# A minibinder for a bacterial hydrolase or acyltransferase

The target was a bacterial hydrolase or acyltransferase, possibly a single domain of it: MRLLAVHGWGFSPAFWEPLRALLPDISWQAVDLGFSGPPTPMEAISAGDEPPLVLAHSLGLAWALANVPRPWAGLVAVNAFTSFCRADDFPAGVAPRVVRRMLDRFVEEPERVSRDFLTRCGVAGPDLDGLLAGLKARTLYAALAWLAACDERAAFAALSCPVLALSGGADPIVSQAMSRACFEGGEADVTHEIVAEGGHLLPLSHTSLTVERLRAFLERIAS

The starting binder was a 64-residue helical miniprotein: SIWDILIEQAESIKDVEKLEILLDLIKDNPEQFKIFAGDSEEDKENFKTLIKEIKEKIKELKKK

Co-folded model of the target and the binder:
């Protein structure tokens, strides 16, 4: 089974390395959204005959719902969402003005906006400086504009595979109310776990827990 | 749509220099832009229209 992993805004395939180190027997395909290097070609993402297990962080889930062909063998969504901006039918979302201000500031201050966001996510010290040094403003801007408009709730509701959603109870980007609105109360086969003190970066801050839940999920879908 | 967002962003900018920065952000690397904006024929036309509108707005603002 192929694990197709999609990182979030400002990150890269390197985001998954702590998980990959603990899951060496898995066939990984880490998608690069192009924030620090060339993006993975779309034809490479849709290649292969077998349905992938999709692993997605944050924005990466919405992107995968829009772009990764069905069927999927399963979904593990971490710190993720199916829609982001507040709307009449999605009151738990982030006020659209917040994202529009990021877009506006990003035009003239891309490094500052990126630093502020990644700091809020929980990236600090030399890791933050290293990540910022490689970022490509053009792709990041496109992703922010896309985030402001995305709504993949219908695509999510149409999934016929099992879903594991791991959310942070202390996530300052994706609130608990927002994650519950995305992952609870629908007809999809979803197990939603909220890690009470977890932030926006569960694969990094709670690597062992994330691996344990991923292994249990893999056993479930194999049976 | 992403196109509505991008058009609104461009329409809200009154500073020529900021519009030129925005144009440079989006015009020169269509491959990296399309991973989020799409590459259907409609997406390609929307992209061309957006670029044209930003360039026309820059010309208008420079003539005042």
């Amino acid at each position: 089974m192929r694990l197709l992993a999609v990182h979030g805004w400002g990150f890269s395939p390197a985001f998954w390395e702590p998980l990959r180190a603990l899951l060496p027997d898995i066939s990984w395909q880490a998608v690069d959204l192009g924030f620090s290097g060339p993006p993975t070609p779309m034809e490479a993402i849709s290649a292969g005959d077998e349905p992938p297990l999709v692993l997605a962080h944050s924005l990466g889930l919405a992107w995968a719902l829009a772009n990764v062909p069905r069927p999927w063998a399963g979904l593990v969504a971490v710190n993720a969402f199916t829609s982001f901006c507040r709307a009449d039918d999605f009151p738990a979302g982030v006020a659209p003005r917040v994202v529009r201000r990021m877009l506006d500031r990003f035009v003239e201050e891309p490094e500052r906006v990126s630093r502020d966001f990644l700091t809020r996510c929980g990236v600090a010290g030399p890791d933050l400086d290293g990540l910022l040094a490689g970022l490509k403003a053009r792709t990041l801007y496109a992703a922010l504009a896309w985030l402001a408009a995305c709504d993949e709730r219908a695509a999510f509701a149409a999934l016929s595979c099992p879903v594991l959603a791991l959310s942070g109870g202390a996530d300052p980007i994706v609130s608990q109310a927002m994650s519950r609105a995305c992952f609870e109360g629908g007809e999809a086969d979803v197990t939603h776990e909220i890690v009470a003190e977890g932030g926006h970066l569960l694969p990094l801050s709670h690597t062992s827990l994330t691996v344990e839940r991923l292994r249990a999920f893999l056993e479930r879908i194999a049976s | 749509s992403i196109w509505d967002i991008l058009i609104e962003q461009a329409e809200s900018i009154k500073d020529v220099e900021k519009l030129e920065i925005l144009l440079d952000l989006i015009k020169d690397n269509p491959e990296q832009f399309k991973i989020f904006a799409g590459d259907s024929e409609e997406d390609k036309e929307n992209f061309k229209t957006l670029i044209k509108e930003i360039k026309e707005k820059i010309k208008e603002l420079k003539k005042k």

The binder's first two helices lay across a largely helical target surface, including L103, V107, Y141 and A145, bordered by the charged R100, D104, E108 and R138. Its third helix reached target L33, P39, W63 and W146.

All structures and binding effects here, however plausible, were computed and not measured. Each design made several replacements in the incumbent, the best binder so far.

## Design 1: L22V, D24Y, F36L

These replacements lowered predicted affinity relative to the starting binder. Binder F36 had nestled among target L33, F35, W63, T139, A142, A143 and W146, whereas leucine reached only the alanines. Binder V22 also lost target Y141. Shrinking these hydrophobic side chains probably outweighed the new contacts between binder Y24 and target R138.

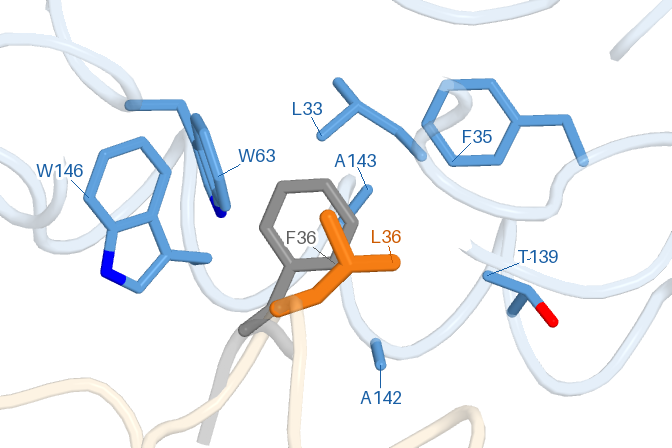
F36L beside target F35, W63 and W146, with the old side chain gray, the new one orange and target residues blue. Each close-up shows one of several predicted models, with close polar atoms joined by dashes; a bond that most other predictions lack is treated as absent in the text.

## Design 2: I5W, Q9H, N29W

This design scored below the incumbent. Binder W5 traded target A145 for P96 and A149, H9 hydrogen-bonded to target Y141, and W29 left target R138 for Y141 and A142. Meanwhile, the binder's third helix lost some packing, so the bulkier residues may have disturbed the fit.

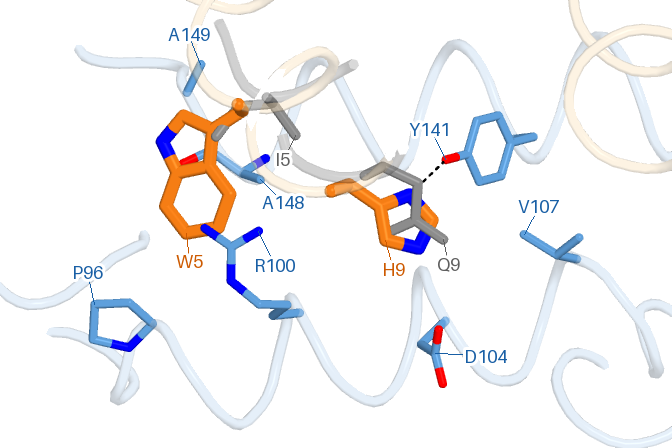
I5W and Q9H near target P96, R100, Y141 and A148.

## Design 3: S1Y, I2R, E8N

Predicted affinity fell sharply, and no reliable complex emerged. Binder S1 had only grazed the target, but I2 had rested on target A145 and W146, and E8 had formed a salt bridge with target R100. Putting a charge on a nonpolar patch while removing that bridge plausibly did the damage.

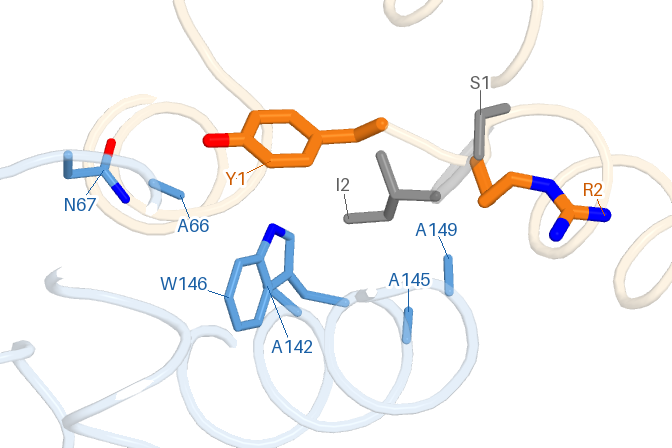
I2R and S1Y, overlaid on the incumbent's pose, near target A145, W146 and A149.

## Design 4: I2M, I7E, I21K

Predicted binding was essentially unchanged, and the incumbent stayed. Binder M2 kept target A145 and W146 and added A142, while K21 shifted from target V107 to E108. Binder position 7 made no lasting contact as either residue.

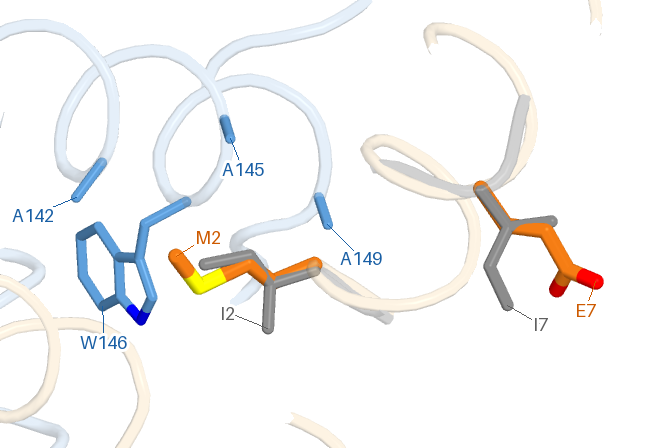
I2M and I7E, with target A142, A145 and W146.

## Design 5: I2M, I21L, Q32M

The design scored level with the incumbent and was not kept. Binder M2 again reached target A142, and L21 moved from target V107 to E108. Binder M32 gave up glutamine's hydrogen bonds to target T139 and the G37 backbone, lying against P39 and K136 instead. Those bonds therefore seemed dispensable.

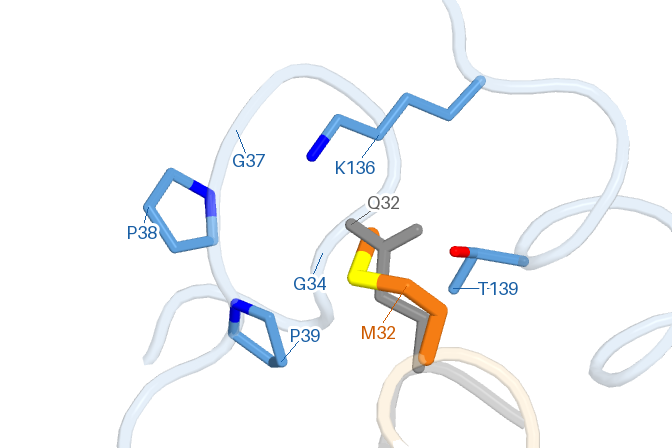
Q32M near target G37, P39, K136 and T139.

## Design 6: Q9L, D28L, E31M, I35V

This set was predicted to diminish binding. Binder V35 retained target P39 and W63 but no longer reached L33, perhaps leaving that site underfilled. Binder L9 added contact with target D104, L28 leaned on target R138, and position 31 still had no consistent partner.

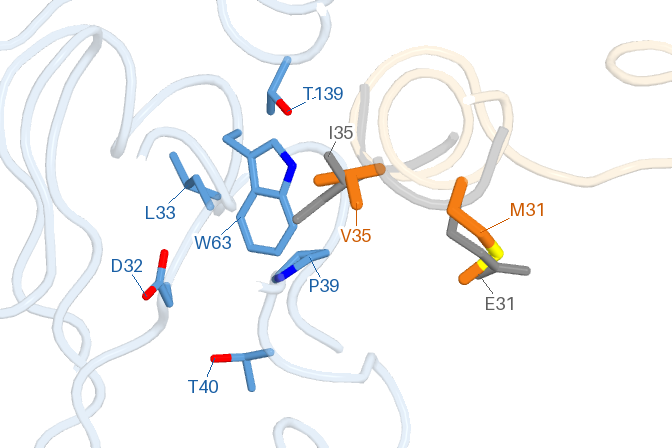
I35V and E31M, with target L33, P39 and W63.

## Design 7: I2M, L6I, I35Y

Predicted affinity rose, and this design became the incumbent. Binder Y35 kept isoleucine's contacts with target L33, P39 and W63, reached M42, and hydrogen-bonded to the backbone of target D32 and T40. Tyrosine can offer both a packing surface and a polar tip for exposed loop backbone.

Binder I6 touched the same partners as leucine, M2 added target A142, and the unchanged Q9 gained hydrogen bonds to target L103 and Y141. Since I2M had appeared in neutral designs, Y35 was the likeliest contributor, though it was never tested alone.

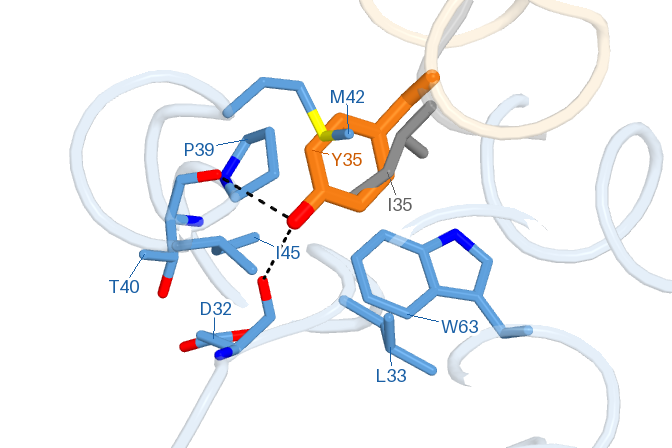
I35Y among target D32, L33, P39, T40, M42 and W63.

## Design 8: I5W, I6M, Q9L, K27W

The result was predicted to bind more weakly than design 7. Binder W5 spread from target A148 to C85, P96, V99, R100 and L103, but L9 lost glutamine's hydrogen bonds. Binder M6 kept the same partners, and W27 found none. A wider footprint did not guarantee a better prediction.

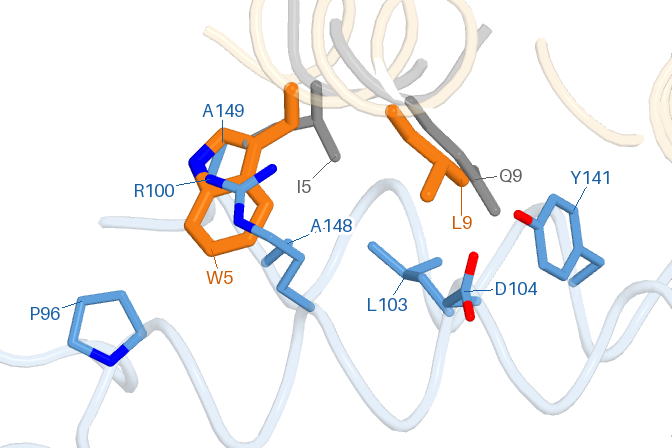
I5W and Q9L near target P96, R100, L103 and A148.

## Design 9: I5L, Q9N, K18L, N29Y

The design scored far below the incumbent and could not be placed with confidence. Binder K18 had formed salt bridges with target D104 and E108, which leucine cannot do. That loss was a reasonable suspect, although the other replacements also altered residues touching target A148, L103 and R138.

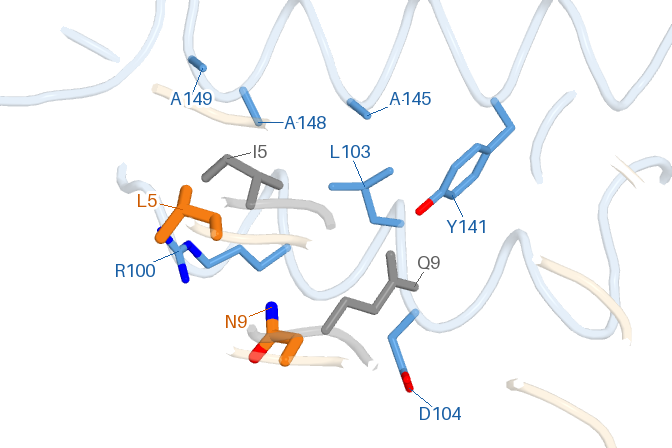
Q9N and I5L, overlaid on the incumbent's pose, near target L103, Y141 and A148.

## Design 10: M2D, Q32R, Y35N, F36Y

Predicted affinity dropped steeply, leaving the binding mode uncertain. Binder Q32 had been only loosely engaged, but M2, Y35 and F36 had all covered hydrophobic target surface. Adding a charge at position 2, removing the ring at 35 and introducing a hydroxyl at 36 could each have hurt.

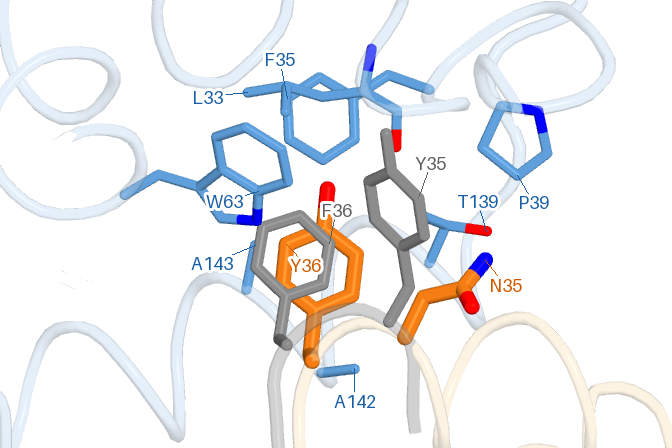
F36Y and Y35N, overlaid on the incumbent's pose, near target L33, F35, P39 and W63.

## Design 11: L25Q, N29D, Y35R

These changes were predicted to weaken binding. Binder R35 kept a hydrogen bond to the target T40 backbone but lost L33, M42 and the bond to D32. Binder Q25 bonded to the target V107 backbone while giving up A137 and Y141, and D29 only brushed target R138. Polar contacts apparently could not repay the lost hydrophobic packing.

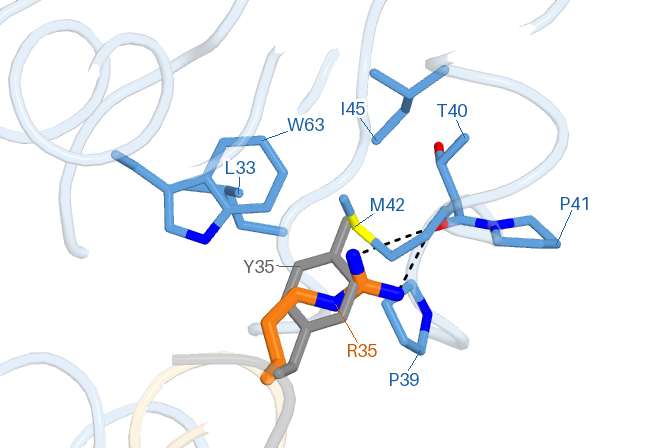
Y35R near target L33, P39, T40, M42 and W63.

## Design 12: Q9I, I21T, F36V

This variant was predicted to bind much more weakly. Binder V36 still touched target A142, A143 and W146 but, like leucine earlier, missed F35 and W63, again suggesting a need for the phenyl ring. Binder I9 lost glutamine's hydrogen bonds while contacting target R100 and L103, and T21 stayed on target V107.

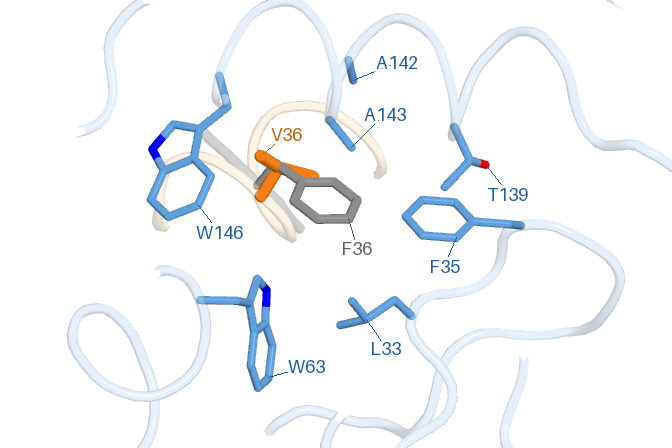
F36V among target F35, W63, A142, A143 and W146.

## Design 13: M2F, I5E, L22I

A large fall in predicted affinity followed. Binder F2 kept methionine's partners, while E5 put a charge against the nonpolar target A148. Binder I22 lost target Y141, as valine had, and the unchanged K18 lost its salt bridge to target D104. Any of these could have contributed.

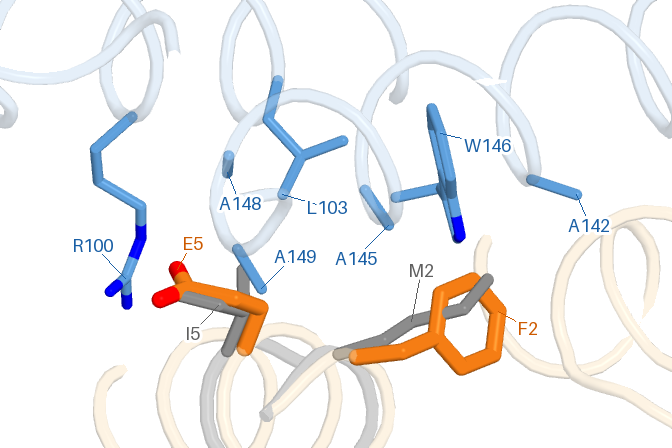
M2F and I5E near target A145, W146 and A148.

## Design 14: I5W, I21W, N29E

This combination scored below the incumbent. Binder W5 again spread widely over the target, from C85 to A149. Binder W21 moved from target V107 to E108, and E29 touched target R138 without forming a salt bridge. The contacts did not clearly explain the decline.

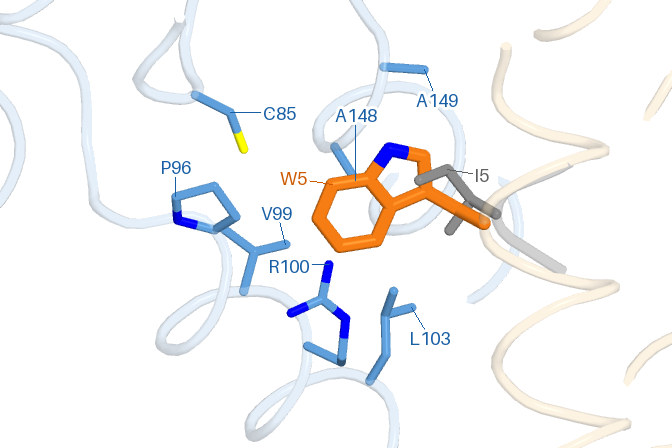
I5W among target C85, P96, V99, R100, L103 and A148.

## Design 15: I6L, Q9V, Q32M, D43N

These replacements were predicted to boost binding, and the design displaced the incumbent. Binder M32 settled against target P39 and T139, where glutamine had become only loosely engaged. Binder V9 kept target L103 without glutamine's hydrogen bonds, L6 restored the original residue against target Y141 and A145, and position 43 remained without a steady partner.

Elsewhere, binder I5, L25 and F36 gained target A149, F106 and L33, respectively. Better overall nonpolar packing may explain the rise, but no single replacement could be credited, and Q32M had earlier appeared in a neutral design.

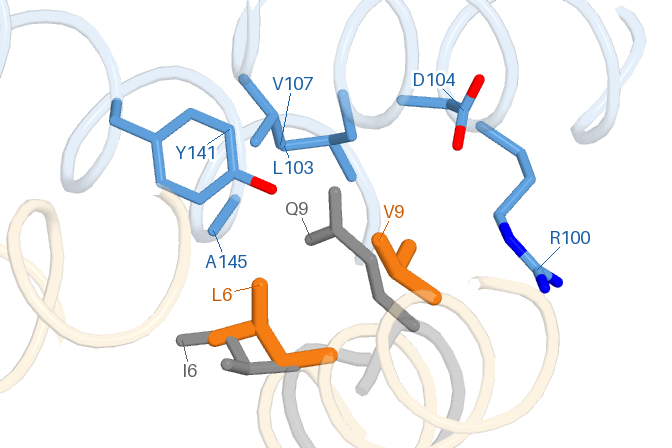
Q9V and I6L near target L103, Y141 and A145.

## The resulting binder

Design 15 was the best overall, with a confidently modelled interface and higher predicted affinity than the start. It carried I2M, Q9V, Q32M, I35Y and D43N: SMWDILIEVAESIKDVEKLEILLDLIKDNPEMFKYFAGDSEENKENFKTLIKEIKEKIKELKKK

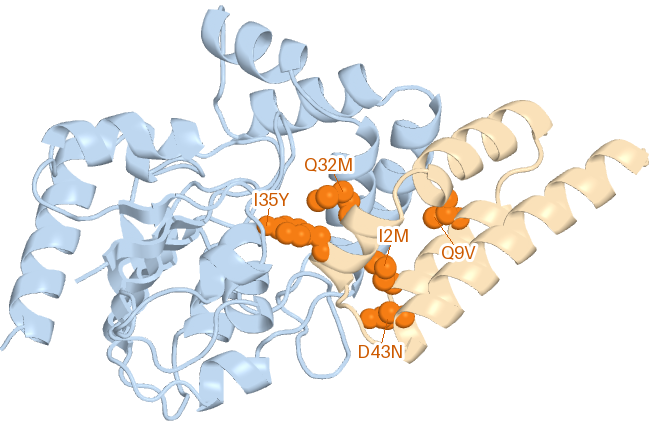
The final complex, with the target pale blue, the binder pale orange and side chains that differ from the start as orange spheres.

## What the target wanted from a binder

The predictions favored two aromatic anchors on the binder's third helix: tyrosine at 35, against target P39, M42 and W63 and bonded to the T40 backbone, and phenylalanine at 36, against target F35, W63 and W146. Designs with smaller or more polar substitutes fared worse.

They also favored medium-sized hydrophobic residues along the target helices: methionine or isoleucine at binder position 2, isoleucine at 5, leucine or isoleucine at 6, and leucine at 22 and 25 against target Y141. Valine at 9 and methionine at 32 suited the best design. At the edges, that design retained binder E8 opposite target R100, K18 opposite D104 and E108, and N29 against R138.

The predictions argued against charge at binder positions 2 and 5, tryptophan at 5, beta-branched residues at 22, and removing the salt bridges, although each was tested only alongside other replacements.